Tuning a nanobody against the mRNA interferase MazF

The surface covered by this nanobody on MazF, an mRNA interferase from Pseudonocardiaceae, was built mostly from loops and strands. At one end lay a loop bearing arginine, proline, histidine and leucine, next to a pair of aromatic side chains. Strands ran through the middle, and at the other end an acidic loop continued into a phenylalanine, a proline and a glycine. Every structure here is a model, and each effect on binding comes from a computed assessment of the interface rather than an experiment.

Target sequence: MSPLRGEIWDTNRPHLTQVLVVSGGMYNALPDVPQVLVVPVVQDDFPGGWSVAVGEGSFAVVDRISPFRKAWLTKQKRRVDTGALTDVNNALFKILATE

Starting nanobody sequence: QVQLVESGGGLVQPGGSLRLSCAASGSDFSLLEHGWYRQAPGKQRELVAHISTGGSTKYADSVKGRFTISRDNAKNTVYLQMNSLKPEDTAVYYCNEYGYPDYDDEEYYPGIKQSWGQGTQVTVSS

Here is the predicted structure of the unmutated complex.
């Protein structure tokens, strides 16, 4: 099962119930790469980082971007809309900006 | 086992003040972050105030200048001083404590370990 960018998935990891996949489809499909890049998804506005609303009352904690094993994703729940994904991209670019 | 117990809620007139307390047990309090959230009937729970391990604070725009979050590491207690209360502040107020999980295995993931209190009612009414 190849996760897609913009999908919110349930996970099997304690203290991390959902994640948003932020890596692109080419990277996600690489057969020898056991991981994707994700950010945590939480049900309340999270002040400990850079959070972006991603619909249904959920927030993506963008500055906690991390590799995450594909095998830890259990169930695809939904796909965030284009506007929310753009907001996530913009937050990532601001975090990574050189100046 | 982590427990958070809120107290200090009640009925108060507009313009009044209340001080909420949240006593924590079963955790490494000074190493964690704390917040106050509120939920009015029919509304999503919203962040009110946050304090980091280093003492930096953040506030919702609707409460800036009126509410102050603080904590006492010796008492494992976080406070919310609420001044100039308005009817729109009426809600159940929840204390929150969070940090990173303890990683027993070698493999990191971006977990968020949270604990919540059961809430204390604040009602601002004439």
């Amino acid at each position: 099962m190849s996760p897609l960018r913009g999908e919110i998935w349930d996970t099997n990891r304690p203290h991390l119930t959902q994640v948003l996949v932020v890596s692109g489809g080419m990277y996600n499909a690489l057969p020898d790469v056991p991981q994707v890049l994700v950010v945590p998804v939480v049900q309340d506005d999270f002040p400990g980082g850079w959070s972006v609303a991603v619909g249904e009352g959920s927030f993506a904690v963008v500055d906690r971007i991390s590799p995450f094993r594909k095998a830890w994703l259990t169930k695809q729940k939904r796909r965030v809309d284009t506007g929310a994904l753009t907001d996530v991209n913009n937050a990532l670019f601001k975090i990574l900006a050189t100046e | 086992q982590v427990q958070l117990v809120e107290s200090g809620g009640g009925l108060v007139q507009p313009g009044g003040s209340l001080r909420l307390s949240c006593a924590a047990s079963g955790s490494d309090f000074s190493l964690l972050e704390h917040g106050w959230y509120r939920q009015a009937p029919g509304k999503q729970r919203e962040l009110v105030a946050h304090i980091s391990t280093g003492g930096s604070t953040k506030y919702a725009d609707s409460v800036k200048g009126r509410f102050t979050i603080s904590r006492d590491n010796a008492k494992n207690t976080v406070y919310l001083q609420m001044n100039s209360l308005k009817p729109e502040d009426t809600a159940v107020y929840y204390c929150n404590e969070y940090g990173y999980p303890d990683y027993d295995d070698e493999e990191y993931y971006p977990g968020i370990k949270q604990s919540w209190g059961q809430g204390t009612q604040v009602t601002v009414s004439s």

Residues are numbered sequentially along each chain, not by an antibody scheme, and all mutations were in the binder. In the starting model, the binder's framework residues Tyr37, Arg45, Leu47 and Trp116 met the target's Asp44, Asp45 and Pro47, with Arg45 forming a salt bridge to Asp44. The binder's long CDR3 loop supplied most of the other contacts. Each variant was made from, and compared with, the best design so far.

The first variant was L31R/Y103D/Y108D. The binder's Leu31, in CDR1, and Tyr103, in CDR3, had no lasting contact with the target, while Tyr108 only grazed the target's Ser66 and Trp72. The variant ranked far worse, and the model could not place it reliably. Lost contacts hardly explain that. Two more acids in an already acidic CDR3 may have disturbed the loop's shape, but the mutations were not tested separately.

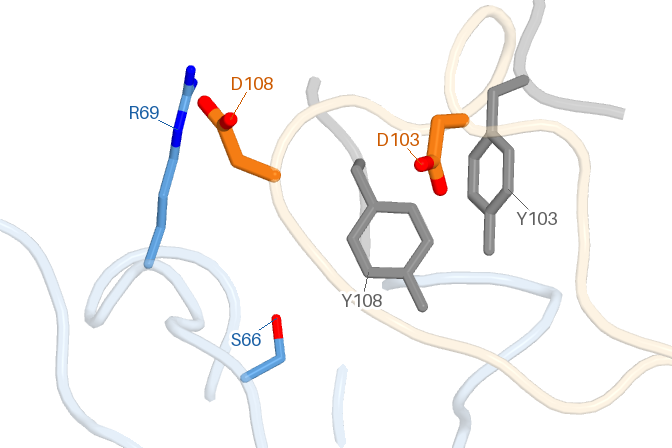
Y108D and Y103D near the target's Ser66 and Arg69, with old side chains in gray, new ones in orange and target residues in blue. Each close-up shows one of several predicted models, with close polar atoms joined by dashes; the text counts only contacts that most of the models share.

Next came H50F/Y98I/Q114M. His50, in CDR2, rested against the target's Pro47. In CDR3, Tyr98 lay against the target's Phe46, Pro47 and Gly48 and hydrogen bonded to the Gly48 backbone, while Gln114 brushed Phe46. The combination was predicted to be beneficial and became the best design so far. Phe50 covered both Pro47 and Gly48, and Ile98 and Met114 both leaned on Phe46. The binder's Tyr100 also reached Phe46, and its Ile112 gained the target's Val61. A more hydrophobic enclosure for the Phe46 ring probably outweighed the lost hydrogen bond, though this variant alone could not divide the credit.

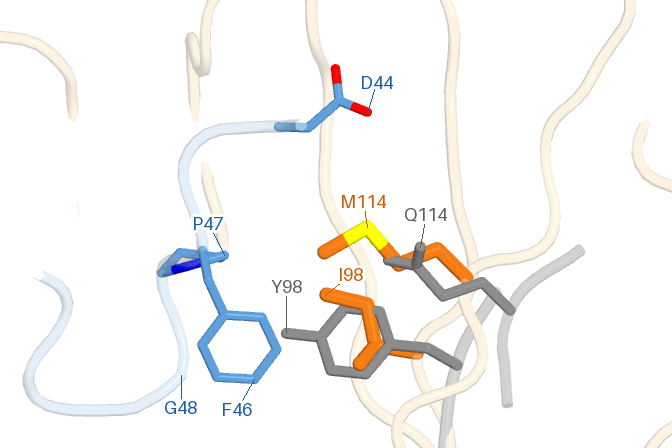
Y98I and Q114M beside the target's Asp44, Phe46, Pro47 and Gly48.

Y109S/P110I/I112L changed the later part of CDR3. Tyr109 sat among the target's Arg13, Pro14, Leu16, Phe68 and Trp72, with a hydrogen bond to the Pro14 backbone. Pro110 touched the target's Leu16, Pro40, Arg64 and Ser66. Ile112 made a backbone-to-backbone hydrogen bond with the target's His15 and nestled against Pro40, Val42, Phe46, Val61 and Arg64. This variant was expected to be a much weaker binder, and no dependable bound structure emerged. Serine cannot fill the space of an aromatic ring, and the other mutations reshaped closely surrounded side chains, so any of them could have contributed.

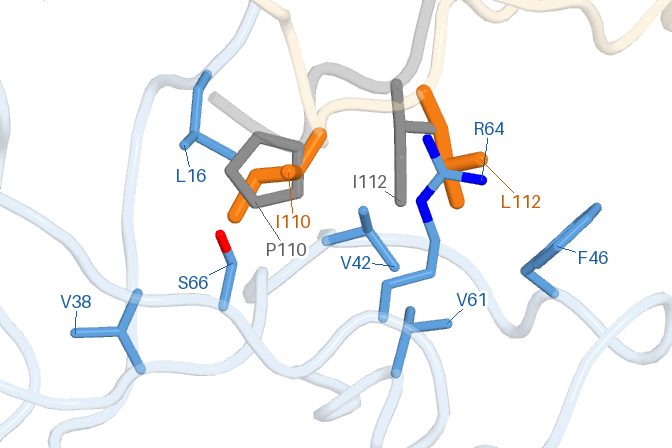
I112L and P110I among the target's Leu16, Val38, Val42, Phe46, Val61, Arg64 and Ser66.

In K58G/Y100R/D102Y, the residues replaced were Lys58 of CDR2, which skimmed the target's Pro47, Tyr100, which lay against the target's Phe46 and Arg64, and Asp102, at the fringe of Arg64. It ranked worse. None of the new residues kept steady contact with the target. The binder's Pro101 moved from the target's His15 to Arg64, and its Glu107 traded a salt bridge with Arg69 for a hydrogen bond to His15. The binder's Tyr109 also lost Arg13. Placing an arginine near the target's Arg64, where an aromatic ring had been, is one plausible cause.

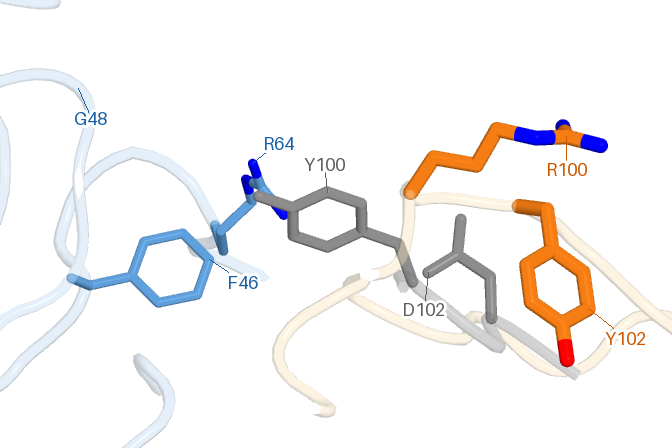
Y100R and D102Y with the target's Phe46, Gly48 and Arg64.

E107R/P110Y/I112W reversed the charge of Glu107, which paired with the target's Arg69 and touched Trp72. It also enlarged Pro110, beside the target's Leu16 and Pro40, and Ile112, beside Val42 and Phe46. The set was predicted to be strongly deleterious, leaving the binder's position uncertain. Charge repulsion and crowding by two large rings were both possible reasons.

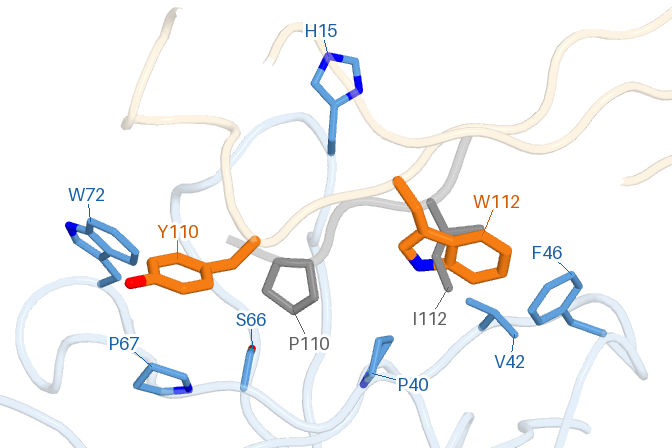
I112W and P110Y with the target's His15, Pro40, Val42, Phe46, Ser66, Pro67 and Trp72.

F50T/D104W/Y109E altered Phe50, over the target's Pro47 and Gly48, Asp104, lightly touching the target's Pro14, and Tyr109, between Pro14 and the aromatic Phe68 and Trp72. A much weaker binder was expected, and the complex could not be modelled with confidence. Glutamate would put a charge against largely nonpolar surfaces, and threonine would cover less of Pro47. The result said little about tryptophan at binder position 104 on its own.

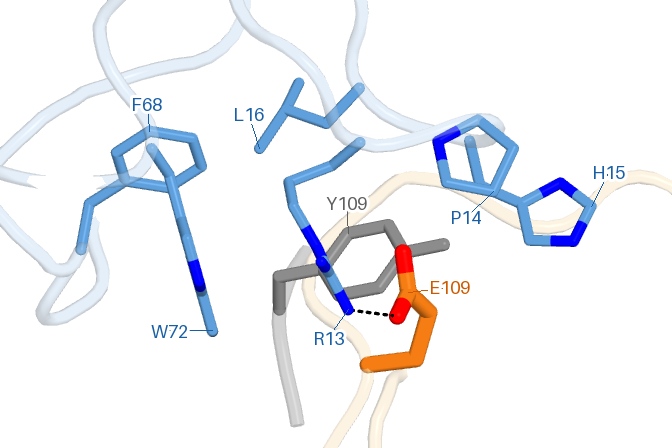
Y109E with the target's Arg13, Pro14, His15, Leu16, Phe68 and Trp72.

The single mutation G111T added a side chain to Gly111, whose backbone hydrogen bonded to the target's Arg64. The variant ranked worse. Thr111 touched the target's His15, but the bond to Arg64 disappeared and the binder's Tyr100 slipped off Phe46, although Lys58 gained contact with Pro47. Glycine can adopt backbone angles that a branched residue resists, and that freedom probably allowed the hydrogen bond.

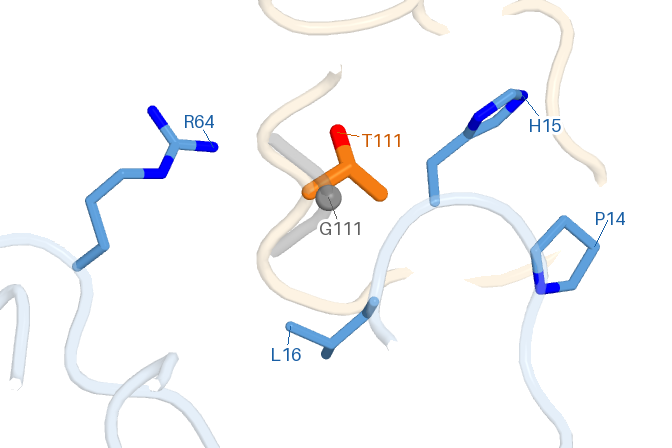
G111T near the target's Pro14, His15, Leu16 and Arg64.

I98Y put the original tyrosine back in place of Ile98, which contacted the target's Phe46. The reversion was predicted to be deleterious. Tyr98 touched Phe46 and Pro47 but did not recover its hydrogen bond to Gly48. Meanwhile the binder's Tyr100 lost Phe46 and its Pro110 lost Arg64. This isolated one of the earlier mutations: with Phe50 and Met114 present, isoleucine was favored, perhaps because it left room for its neighbors to settle.

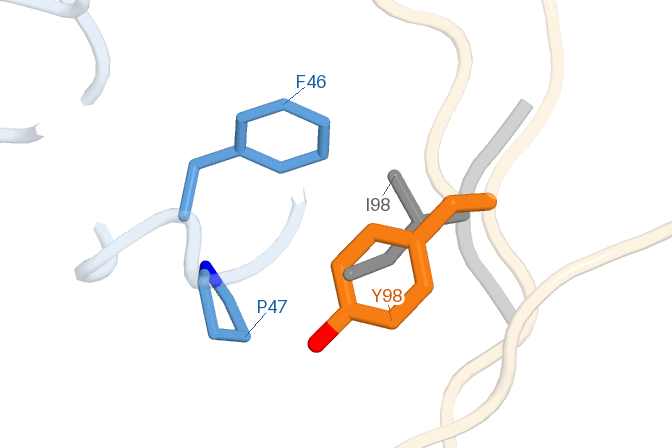
I98Y beside the target's Phe46 and Pro47.

D102Y was then tried alone, replacing an aspartate that had only a glancing contact with the target's Arg64. It ranked far worse. Tyr102 met the target's His15, while the binder's Pro101 lost that contact and Tyr100 left both Phe46 and Arg64. The aspartate may have helped hold this stretch of loop in shape. The penalty exceeded that of K58G/Y100R/D102Y, a reminder that effects need not add up.

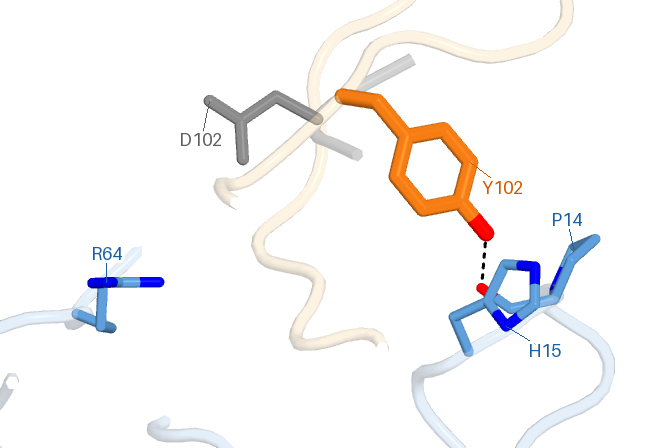
D102Y with the target's Pro14, His15 and Arg64.

Y109E/I112V/M114R changed Tyr109, next to the target's Pro14 and Leu16, Ile112, against the target's Pro40, Val42, Phe46 and Val61, and Met114, on Phe46. The prediction was strongly deleterious, with no trustworthy binding arrangement. Two charges entered mostly nonpolar surroundings and a hydrophobic side chain shrank, so the blame could not be assigned to one mutation.

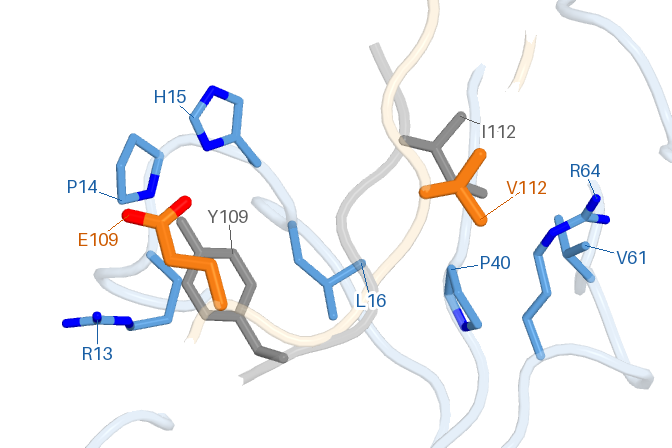
I112V and Y109E among the target's Arg13, Pro14, His15, Leu16, Pro40, Val61 and Arg64.

E107R/P110D/K113Q replaced the salt-bridge partner of the target's Arg69, the proline against the target's Leu16 and Pro40, and Lys113, which lay along the target's His15. This design was expected to be a far weaker binder, and its docking was unresolved. Burying an aspartate in the proline's place would probably be costly, as might bringing an arginine up to Arg69.

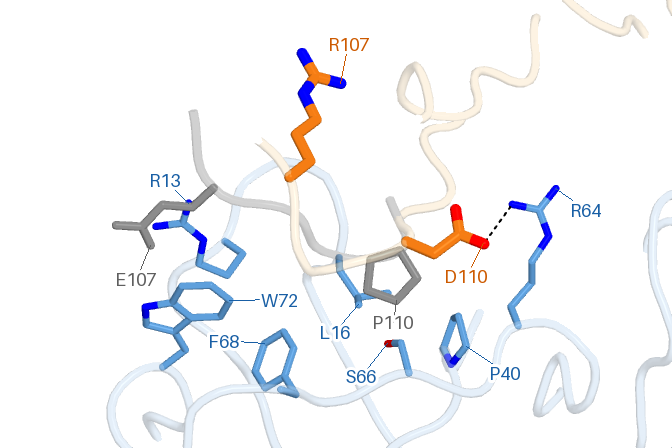
P110D and E107R with the target's Arg13, Leu16, Pro40, Arg64, Ser66, Phe68 and Trp72.

P110M changed only Pro110, wedged among the target's Leu16, Pro40, Arg64 and Ser66. It ranked far worse and again gave no reliable complex. Since methionine is also nonpolar, hydrophobicity alone was apparently not enough. Proline's compact ring and constrained backbone likely mattered, which would also fit the variants carrying isoleucine, tyrosine or aspartate here.

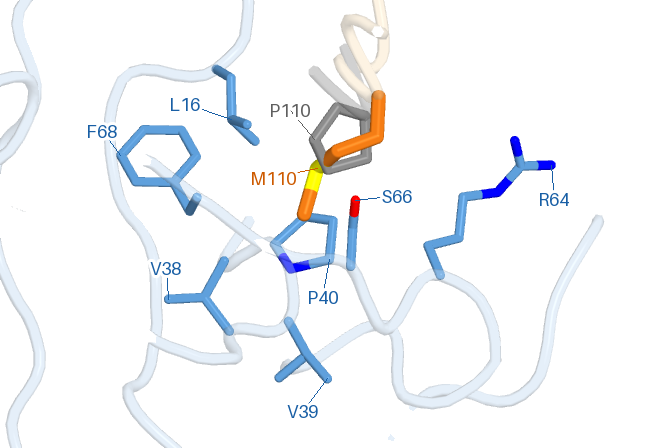
P110M among the target's Leu16, Val38, Val39, Pro40, Arg64, Ser66 and Phe68.

D104Y replaced Asp104, which just reached the target's Pro14. The resulting design was expected to be a stronger binder and became the best design so far. Tyr104 settled against Pro14, the binder's Lys58 engaged the target's Pro47, and Met114 gained Val42. Aromatic rings often stack well on proline, so the tyrosine probably made use of nonpolar surface that the aspartate had left uncovered.

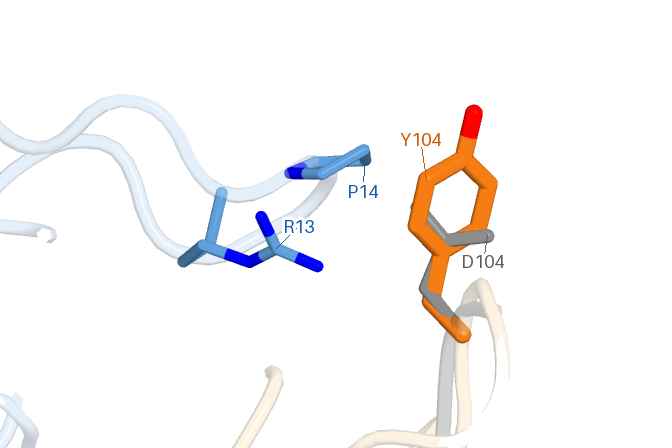
D104Y beside the target's Arg13 and Pro14.

Y109F removed only the hydroxyl of Tyr109, the residue that hydrogen bonded to the target's Pro14 backbone and contacted Arg13, Leu16, Phe68 and Trp72. This was predicted to be highly deleterious. Phe109 kept only faint contacts with the target's Leu16, Arg64 and Trp72, and the binder's Tyr104 lost Pro14. The hydroxyl's hydrogen bond appeared to hold the ring in its site and steady the nearby loop.

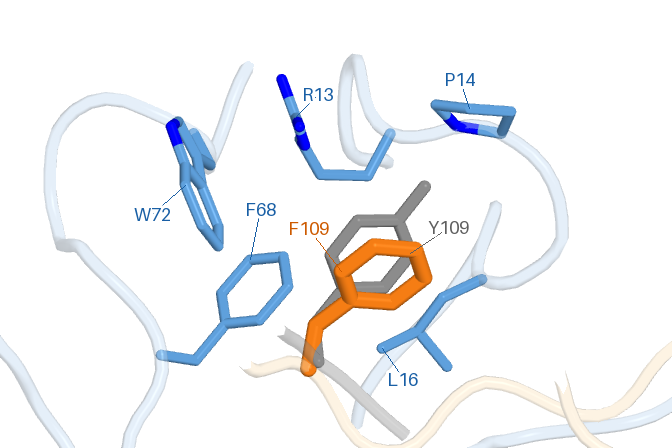
Y109F with the target's Arg13, Pro14, Leu16, Phe68 and Trp72.

K58I/Y109W/M114F changed Lys58, on the target's Pro47, Tyr109, bonded to the target's Pro14, and Met114, now against the target's Val42, Asp44 and Phe46. The variant ranked far worse. Ile58 kept Pro47, and Phe114 kept Val42 and Phe46 but not Asp44. Trp109 left the tyrosine's site to lie against the target's Arg64 and hydrogen bond to Ser66. The binder's Tyr104 lost Pro14, Glu107 lost Trp72, and Pro110 exchanged Pro40 for Phe68, suggesting a broad shift of the loop.

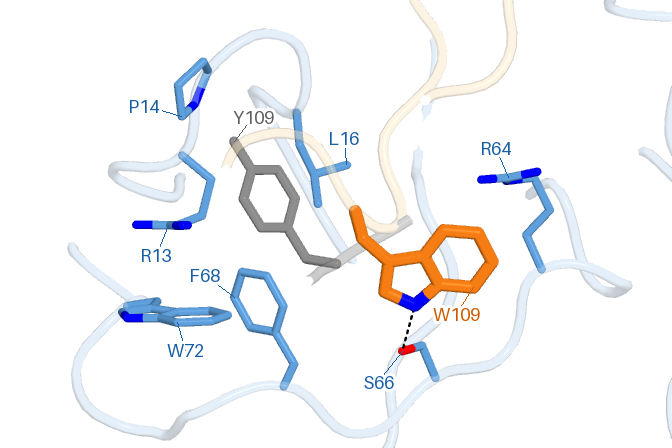
Y109W, from the triple variant, with the target's Arg13, Pro14, Leu16, Arg64, Ser66, Phe68 and Trp72.

Y109W alone again replaced the tyrosine seated among the target's Arg13, Pro14, Leu16, Phe68 and Trp72. A weaker binder was expected, though the drop was smaller than for the triple variant. Trp109 once more moved to the target's Arg64 and Ser66, hydrogen bonding to the latter. The binder's Tyr100 and Pro101 formed new hydrogen bonds to the target's Gly48 and Arg64, but Tyr100 left Arg64, Pro101 left His15 and Tyr104 left Pro14. The new bonds may have partly offset the vacated site, and the extra penalty in the triple variant presumably came from K58I, M114F or both.

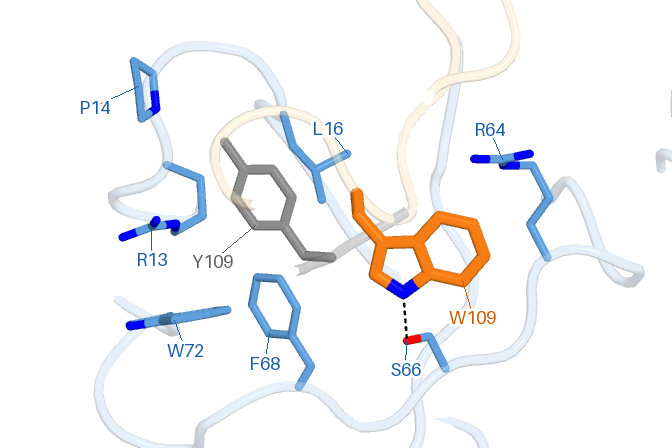
Y109W alone, with the target's Arg13, Pro14, Leu16, Arg64, Ser66, Phe68 and Trp72.

The best design overall carried H50F/Y98I/D104Y/Q114M. It ranked far better than the start, and its predicted interface was of moderate confidence.

Final nanobody sequence: QVQLVESGGGLVQPGGSLRLSCAASGSDFSLLEHGWYRQAPGKQRELVAFISTGGSTKYADSVKGRFTISRDNAKNTVYLQMNSLKPEDTAVYYCNEIGYPDYYDEEYYPGIKMSWGQGTQVTVSS

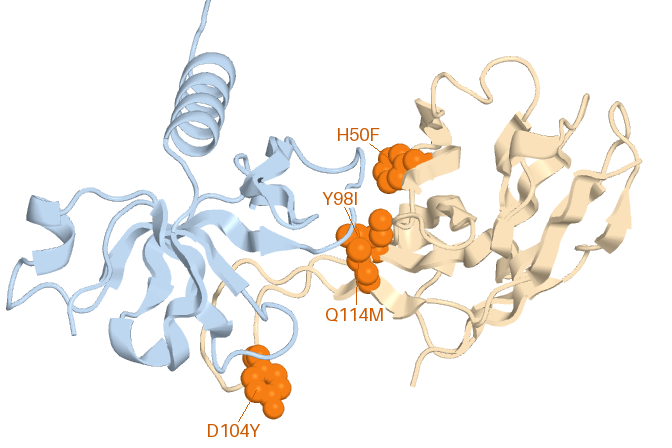
The final complex, with the target in pale blue, the binder in pale orange and side chains that differ from the start as orange spheres.

The predictions favored a binder that kept the CDR3 stretch from Tyr109 to Ile112 intact. Position 109 needed tyrosine, with its ring by the target's Leu16, Phe68 and Trp72 and its hydrogen bond to Pro14. Position 110 needed compact, rigid proline, and position 111 favored glycine, whose backbone reached the target's Arg64. Ile112 joined the target's His15 loop to the hydrophobic patch of Pro40, Val42, Phe46 and Val61, although it was never mutated alone.

Around that core, the predictions favored nonpolar cover for the target's Phe46 and Pro47, from Ile98 together with Phe50, Tyr100 and Met114, and a tyrosine at binder position 104 against the target's Pro14. They argued against swapping Tyr109 even for another aromatic, replacing Pro110, and putting tyrosine at binder positions 98 or 102. Less certainly, since these changes came only in combinations, they also argued against new charges on the nonpolar patches or arginines facing the target's Arg64 and Arg69.